A loop glycine, with no side chain to cover its backbone, marked the binding site on the target, a DsrE family protein from Thermoplasmatales.

Target sequence: MADKALVIISSGEEAREKALTGIMYAVNAVKYKWLDDVRIIFFGPSEKLILSDDDEIRGNIEVIQKAGIIPTACAAIARDEGIEPKLIEMGIKVEYVGSIISSLIKEGYAVLTF

Starting minibinder: NLQGYLKKLRALSADEHQFIFAAMRKYDSMEEILAALQKKADSLKDGGKREAMRSFIQIIRENGVDKSRAILKAALKDYMERRKQQ

Binder helix 2 lay across this glycine, Gly91, and reached target Gln65 and Ile88, while helix 5 met the target helix running through Glu84, Pro85 and Glu89. All structures were modeled, and the effects on binding are estimates that no experiment has tested.

## Step 1

A14L and D28N replaced binder Ala14, which grazed target Ile88, and Asp28, salt-bridged to target Lys66. The pair was predicted to be harmful. Leucine packed against target Glu84 and Ile88, but asparagine offered Lys66 only a hydrogen bond, and binder Lys73 lost its bridge to target Glu89. Lost charge pairing may have outweighed the added packing.

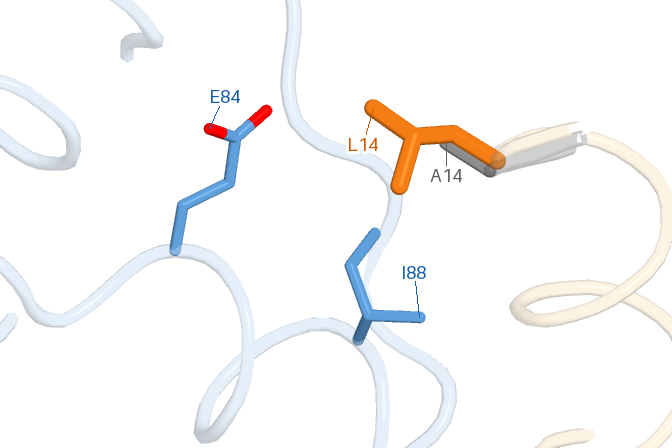
A14L near target Glu84 and Ile88, with the old side chain gray, the new one orange and target residues blue. Dashes in these pictures mark polar contacts in a single prediction; the description keeps to bonds found in a majority of the models.

## Step 2

A14G removed the methyl group near target Ile88, and L76M replaced a leucine resting on target Pro85 and Ile88. The predicted effect was very harmful. Contacts scarcely changed and did not explain it, although glycine may have destabilized helix 2.

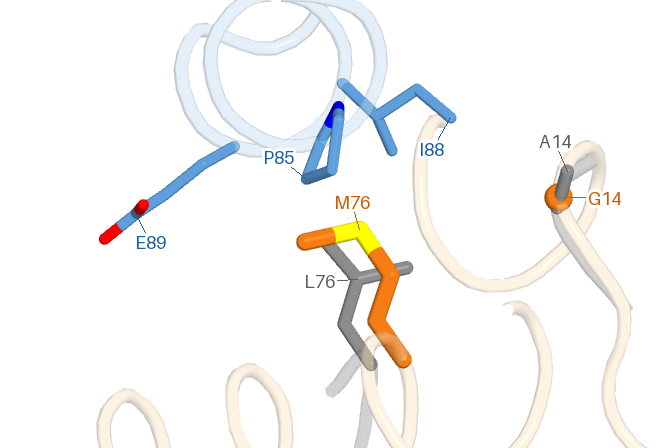
L76M and A14G beside target Pro85, Ile88 and Glu89.

## Step 3

A14V enlarged the same alanine, while M80S shortened a methionine lying against target Glu84 and Pro85. This was predicted to be severely harmful. Valine only brushed Glu84 and Ile88, and serine hardly reached Pro85, suggesting an uncompensated loss of nonpolar contact.

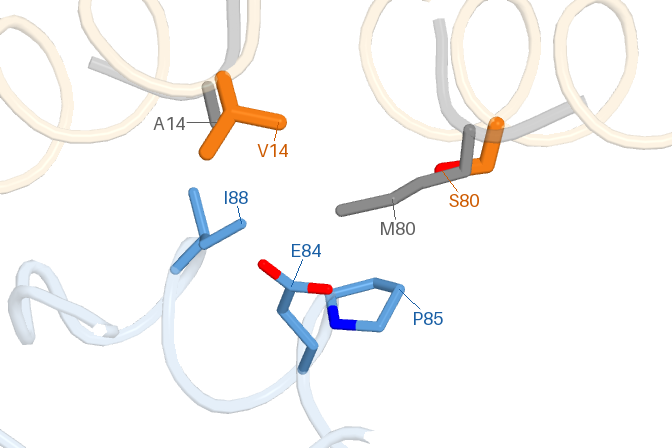
M80S and A14V with target Glu84, Pro85 and Ile88.

## Step 4

F21M exchanged the ring on target Ile88 and Glu89, and K26E reversed a charge skimming target Gln65, Lys66 and Gly68. Modeling rated the combination very harmful. The binder could not be placed reliably, so lost aromatic packing and repulsion from Lys66 remained conjectures.

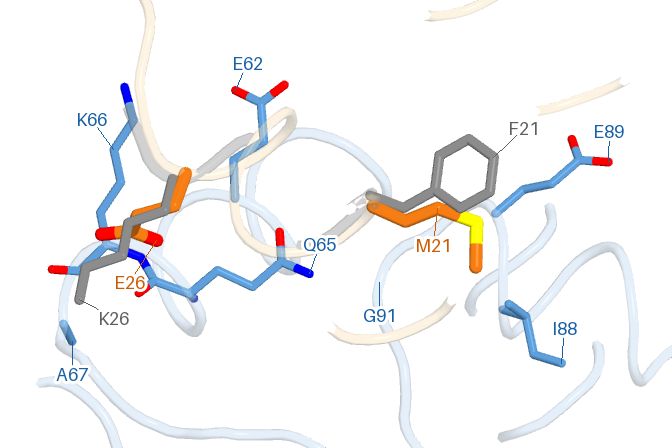
F21M and K26E overlaid on the incumbent's pose, near target Lys66, Ile88 and Glu89.

## Step 5

A22S altered the alanine over target Gly91, and M80A truncated the methionine on target Glu84 and Pro85. A harmful effect was predicted. Serine kept the glycine contact, but alanine merely grazed Pro85, again suggesting that binder position 80 needed reach.

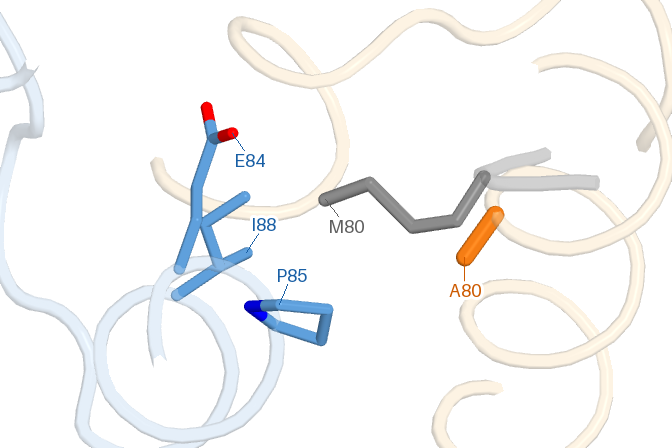
M80A opposite target Glu84, Pro85 and Ile88.

## Step 6

A22K put lysine over target Gly91, while R25K replaced an arginine hydrogen-bonded to target Gln65 and the Met90 backbone. Together they were predicted to be highly harmful. Both lysines retained packing, but the two hydrogen bonds disappeared, probably because one amine could not span the partners of a broad guanidinium group.

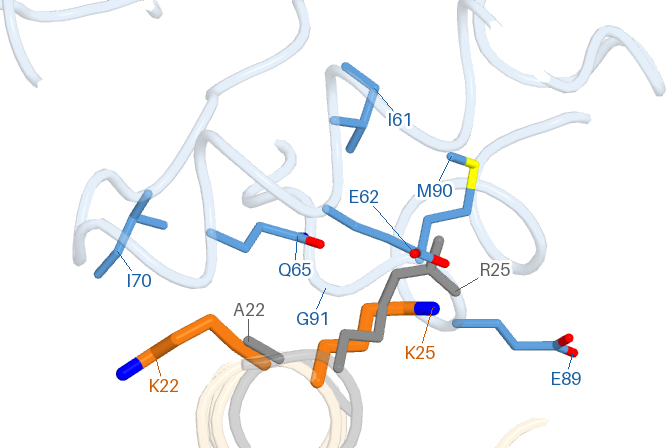
R25K and A22K with target Gln65, Met90 and Gly91.

## Step 7

F21M and A22E changed neighbors that covered target Ile88, Glu89 and Gly91. The change was computed to be very harmful. No dependable binding arrangement emerged, though losing a ring while pressing a carboxylate toward bare backbone could plausibly be costly.

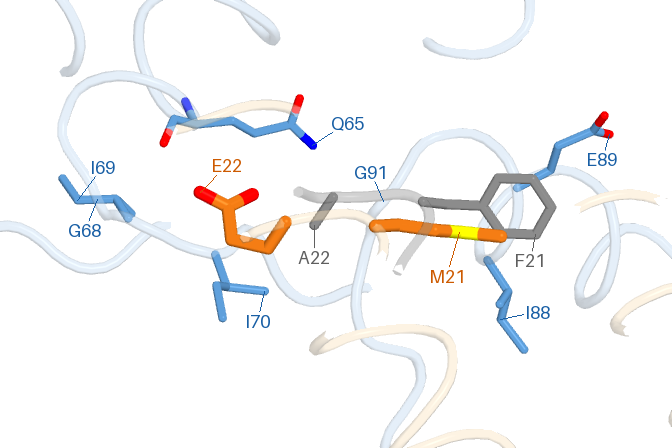
F21M and A22E near target Ile70, Ile88, Glu89 and Gly91.

## Step 8

H17F replaced a histidine grazing target Ile88. Q18T shortened a glutamine that lay along target Gly91, Ile92 and Lys93 and hydrogen-bonded to the Gly91 backbone. Predicted to be helpful, both substitutions were carried forward. Phenylalanine still only grazed Ile88, and threonine kept the packing without the hydrogen bond. Binder Ala22 gained contact with target Ile70, and binder Lys26 with target Lys66 and Gly68. Helix 2 may have settled closer, though neither substitution could be credited alone.

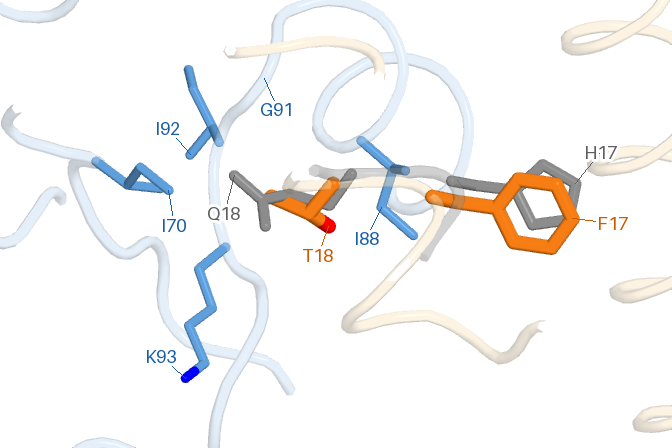
Q18T and H17F beside target Ile88, Gly91, Ile92 and Lys93.

## Step 9

R25D reversed the charge facing target Gln65 and Met90, and K73R replaced a lysine touching target Glu89. Against the new incumbent, the predicted effect was severely harmful. The binder's position became uncertain; aspartate presumably lacked both the length and the hydrogen-bond donors of arginine.

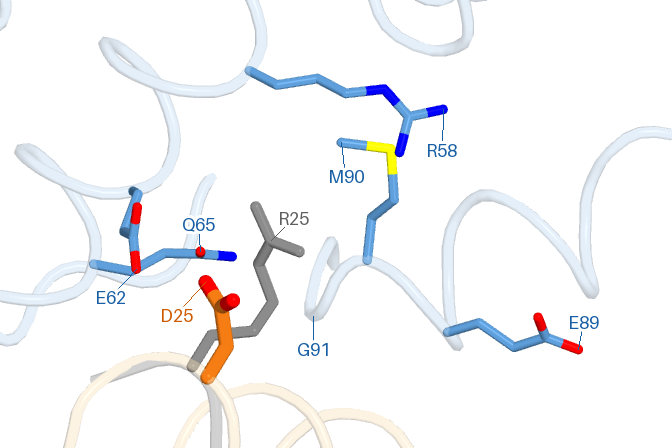
R25D overlaid on the incumbent's pose, near target Glu62, Gln65 and Met90.

## Step 10

K26R changed a lysine that lay against target Gln65, Lys66 and Gly68, with a backbone hydrogen bond to Lys66. Y27F changed a loop tyrosine without steady target contact. The pair was predicted to be helpful and entered the incumbent. Arginine kept the packing but not the hydrogen bond, and phenylalanine made no lasting contact, leaving the gain unexplained.

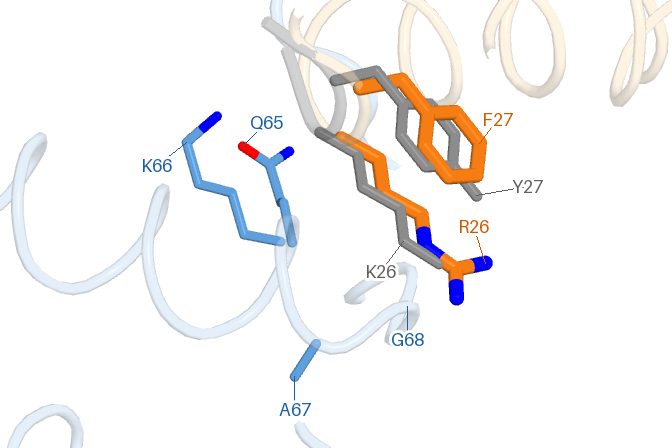
K26R and Y27F with target Gln65, Lys66 and Gly68.

## Step 11

R26L removed that arginine, and L76S replaced the leucine on target Pro85, Ile88 and Glu89. Modeling indicated a very harmful result. Binder Leu26 touched target Glu62 and Gln65, serine barely reached Ile88, and binder Ala22 lost its packing. Both helices probably sat less snugly.

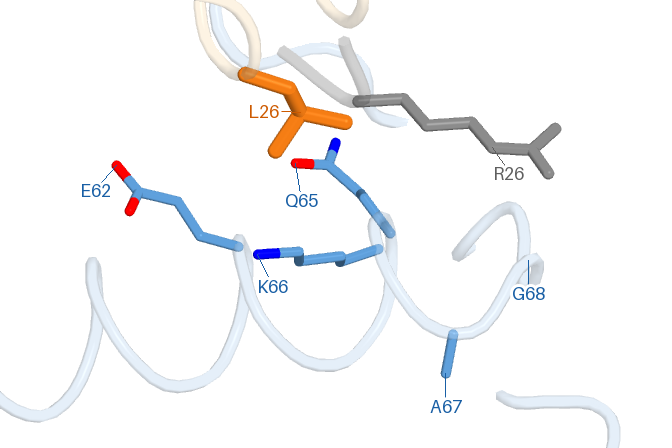
R26L near target Glu62, Gln65, Lys66 and Gly68.

## Step 12

F21W enlarged the ring on target Ile88 and Glu89, and A22L the alanine on target Ile70 and Gly91. The added bulk was predicted to be harmful. Tryptophan kept its partners, but leucine traded Gly91 for target Gln65, and binder Thr18 left target Ile92, perhaps because the helix was pushed outward.

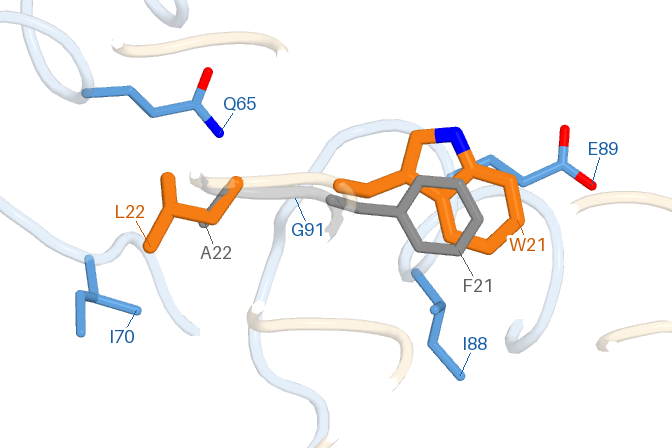
F21W and A22L with target Gln65, Ile70, Ile88 and Gly91.

## Step 13

F21W and L76D changed two residues sharing target Ile88 and Glu89. A strongly harmful effect was predicted. Tryptophan again held its contacts, whereas aspartate only brushed those residues, and binder Arg25 lost its hydrogen bond to target Gln65. A carboxylate likely suited neither nonpolar Ile88 nor acidic Glu89.

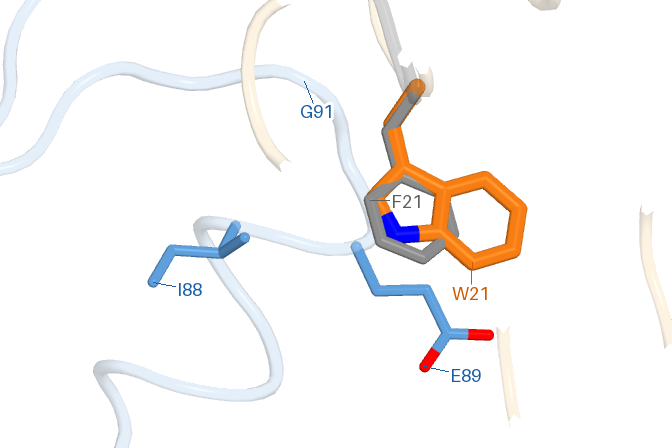
F21W beside target Ile88, Glu89 and Gly91.

## Step 14

F21Y added a hydroxyl to the same ring, and R26T shortened the arginine spanning target Gln65, Lys66 and Gly68. These were computed to be harmful. Tyrosine preserved the ring's contacts, but threonine reached only Gln65, and binder Ala22 came away from target Ile70 and Gly91, suggesting a looser fit.

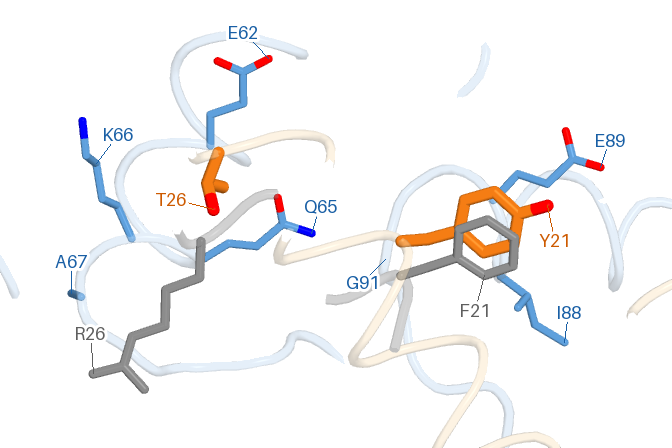
R26T and F21Y with target Gln65, Lys66, Ile88 and Glu89.

## Step 15

E16Q neutralized a glutamate with no steady target partner, and K73R replaced the lysine on target Glu89. The pair was predicted to be harmless but brought no clear gain, so the incumbent stayed. Arginine formed a salt bridge with Glu89, possibly too exposed to solvent to add much.

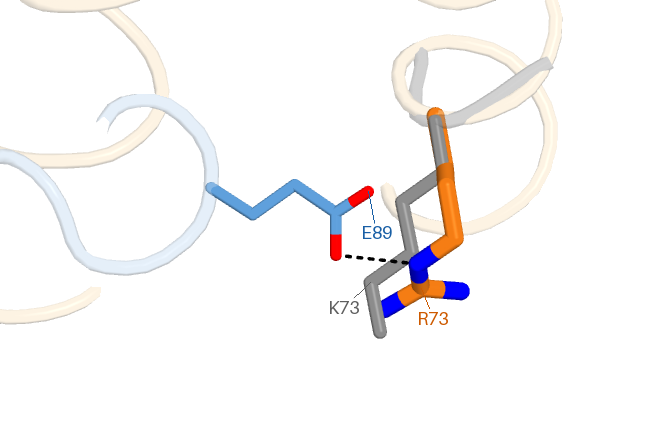
K73R opposite target Glu89.

## Step 16

A22V enlarged the alanine on target Ile70 and Gly91. R83H replaced an arginine that bridged to target Glu84 while lying near the like charge of target Arg79. The outcome was very harmful in the model. Valine kept its contacts, but histidine made no steady ones, and binder Thr18 lost target Ile92. Crowding, the missing bridge or both may have been responsible.

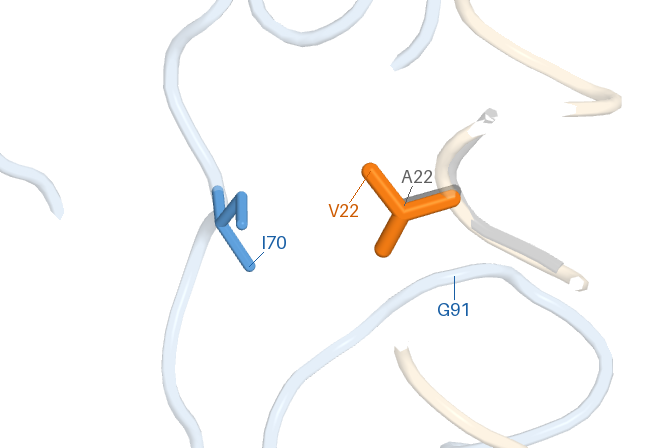
A22V against target Ile70 and Gly91.

## Step 17

T18E replaced the threonine on target Ile92 and Lys93, and R25M the arginine bonded to target Gln65 and Met90. They were predicted to be severely harmful. No trustworthy complex was obtained, but methionine's inability to donate those hydrogen bonds offered one possible cause.

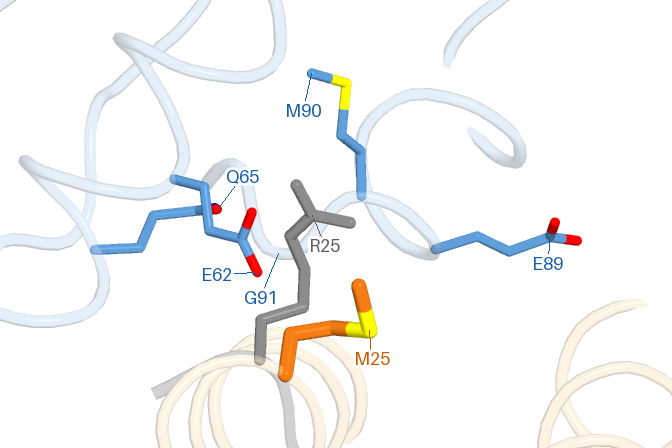
R25M overlaid on the incumbent's pose, near target Gln65 and Met90.

## Step 18

F21M removed the ring from target Ile88 and Glu89, while K73N shortened the lysine on Glu89. The predicted effect was harmful. Methionine retained only Glu89, which asparagine scarcely reached, so thinner coverage of this target helix was the likely cost.

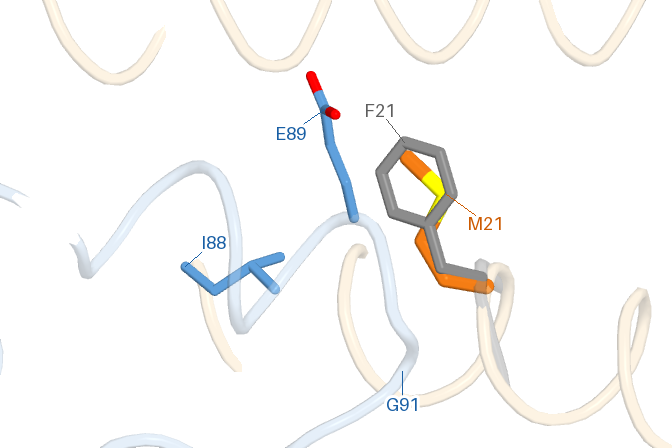
F21M near target Ile88, Glu89 and Gly91.

## The resulting design

The best design carried H17F, Q18T, K26R and Y27F. It was predicted to be far better than the starting binder, with a confidently modeled interface.

Final sequence: NLQGYLKKLRALSADEFTFIFAAMRRFDSMEEILAALQKKADSLKDGGKREAMRSFIQIIRENGVDKSRAILKAALKDYMERRKQQ

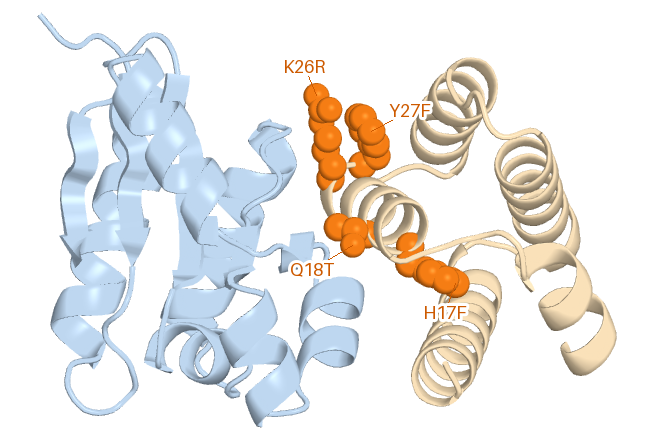
The final complex, with the target pale blue, the binder pale orange and side chains differing from the start as orange spheres.

The predictions favored compact binder residues around target Gly91: threonine at position 18, against target Ile92 and Lys93, and alanine at 22, over the glycine and target Ile70. Nonpolar binder Phe21, Leu76 and Met80 covered the target's Pro85 and Ile88 patch. Binder Arg25 supplied hydrogen bonds to target Gln65 and the Met90 backbone, and a long basic side chain at 26 spanned target Gln65 to Gly68. At the edges, binder Asp28 and Arg83 paired with target Lys66 and Glu84, respectively.

The models disfavored variants that enlarged binder Ala22, replaced Phe21 or Arg25, shortened residues 26, 76 or 80, or removed the edge salt bridges. Because substitutions always came in pairs, each preference for a single position remained an inference.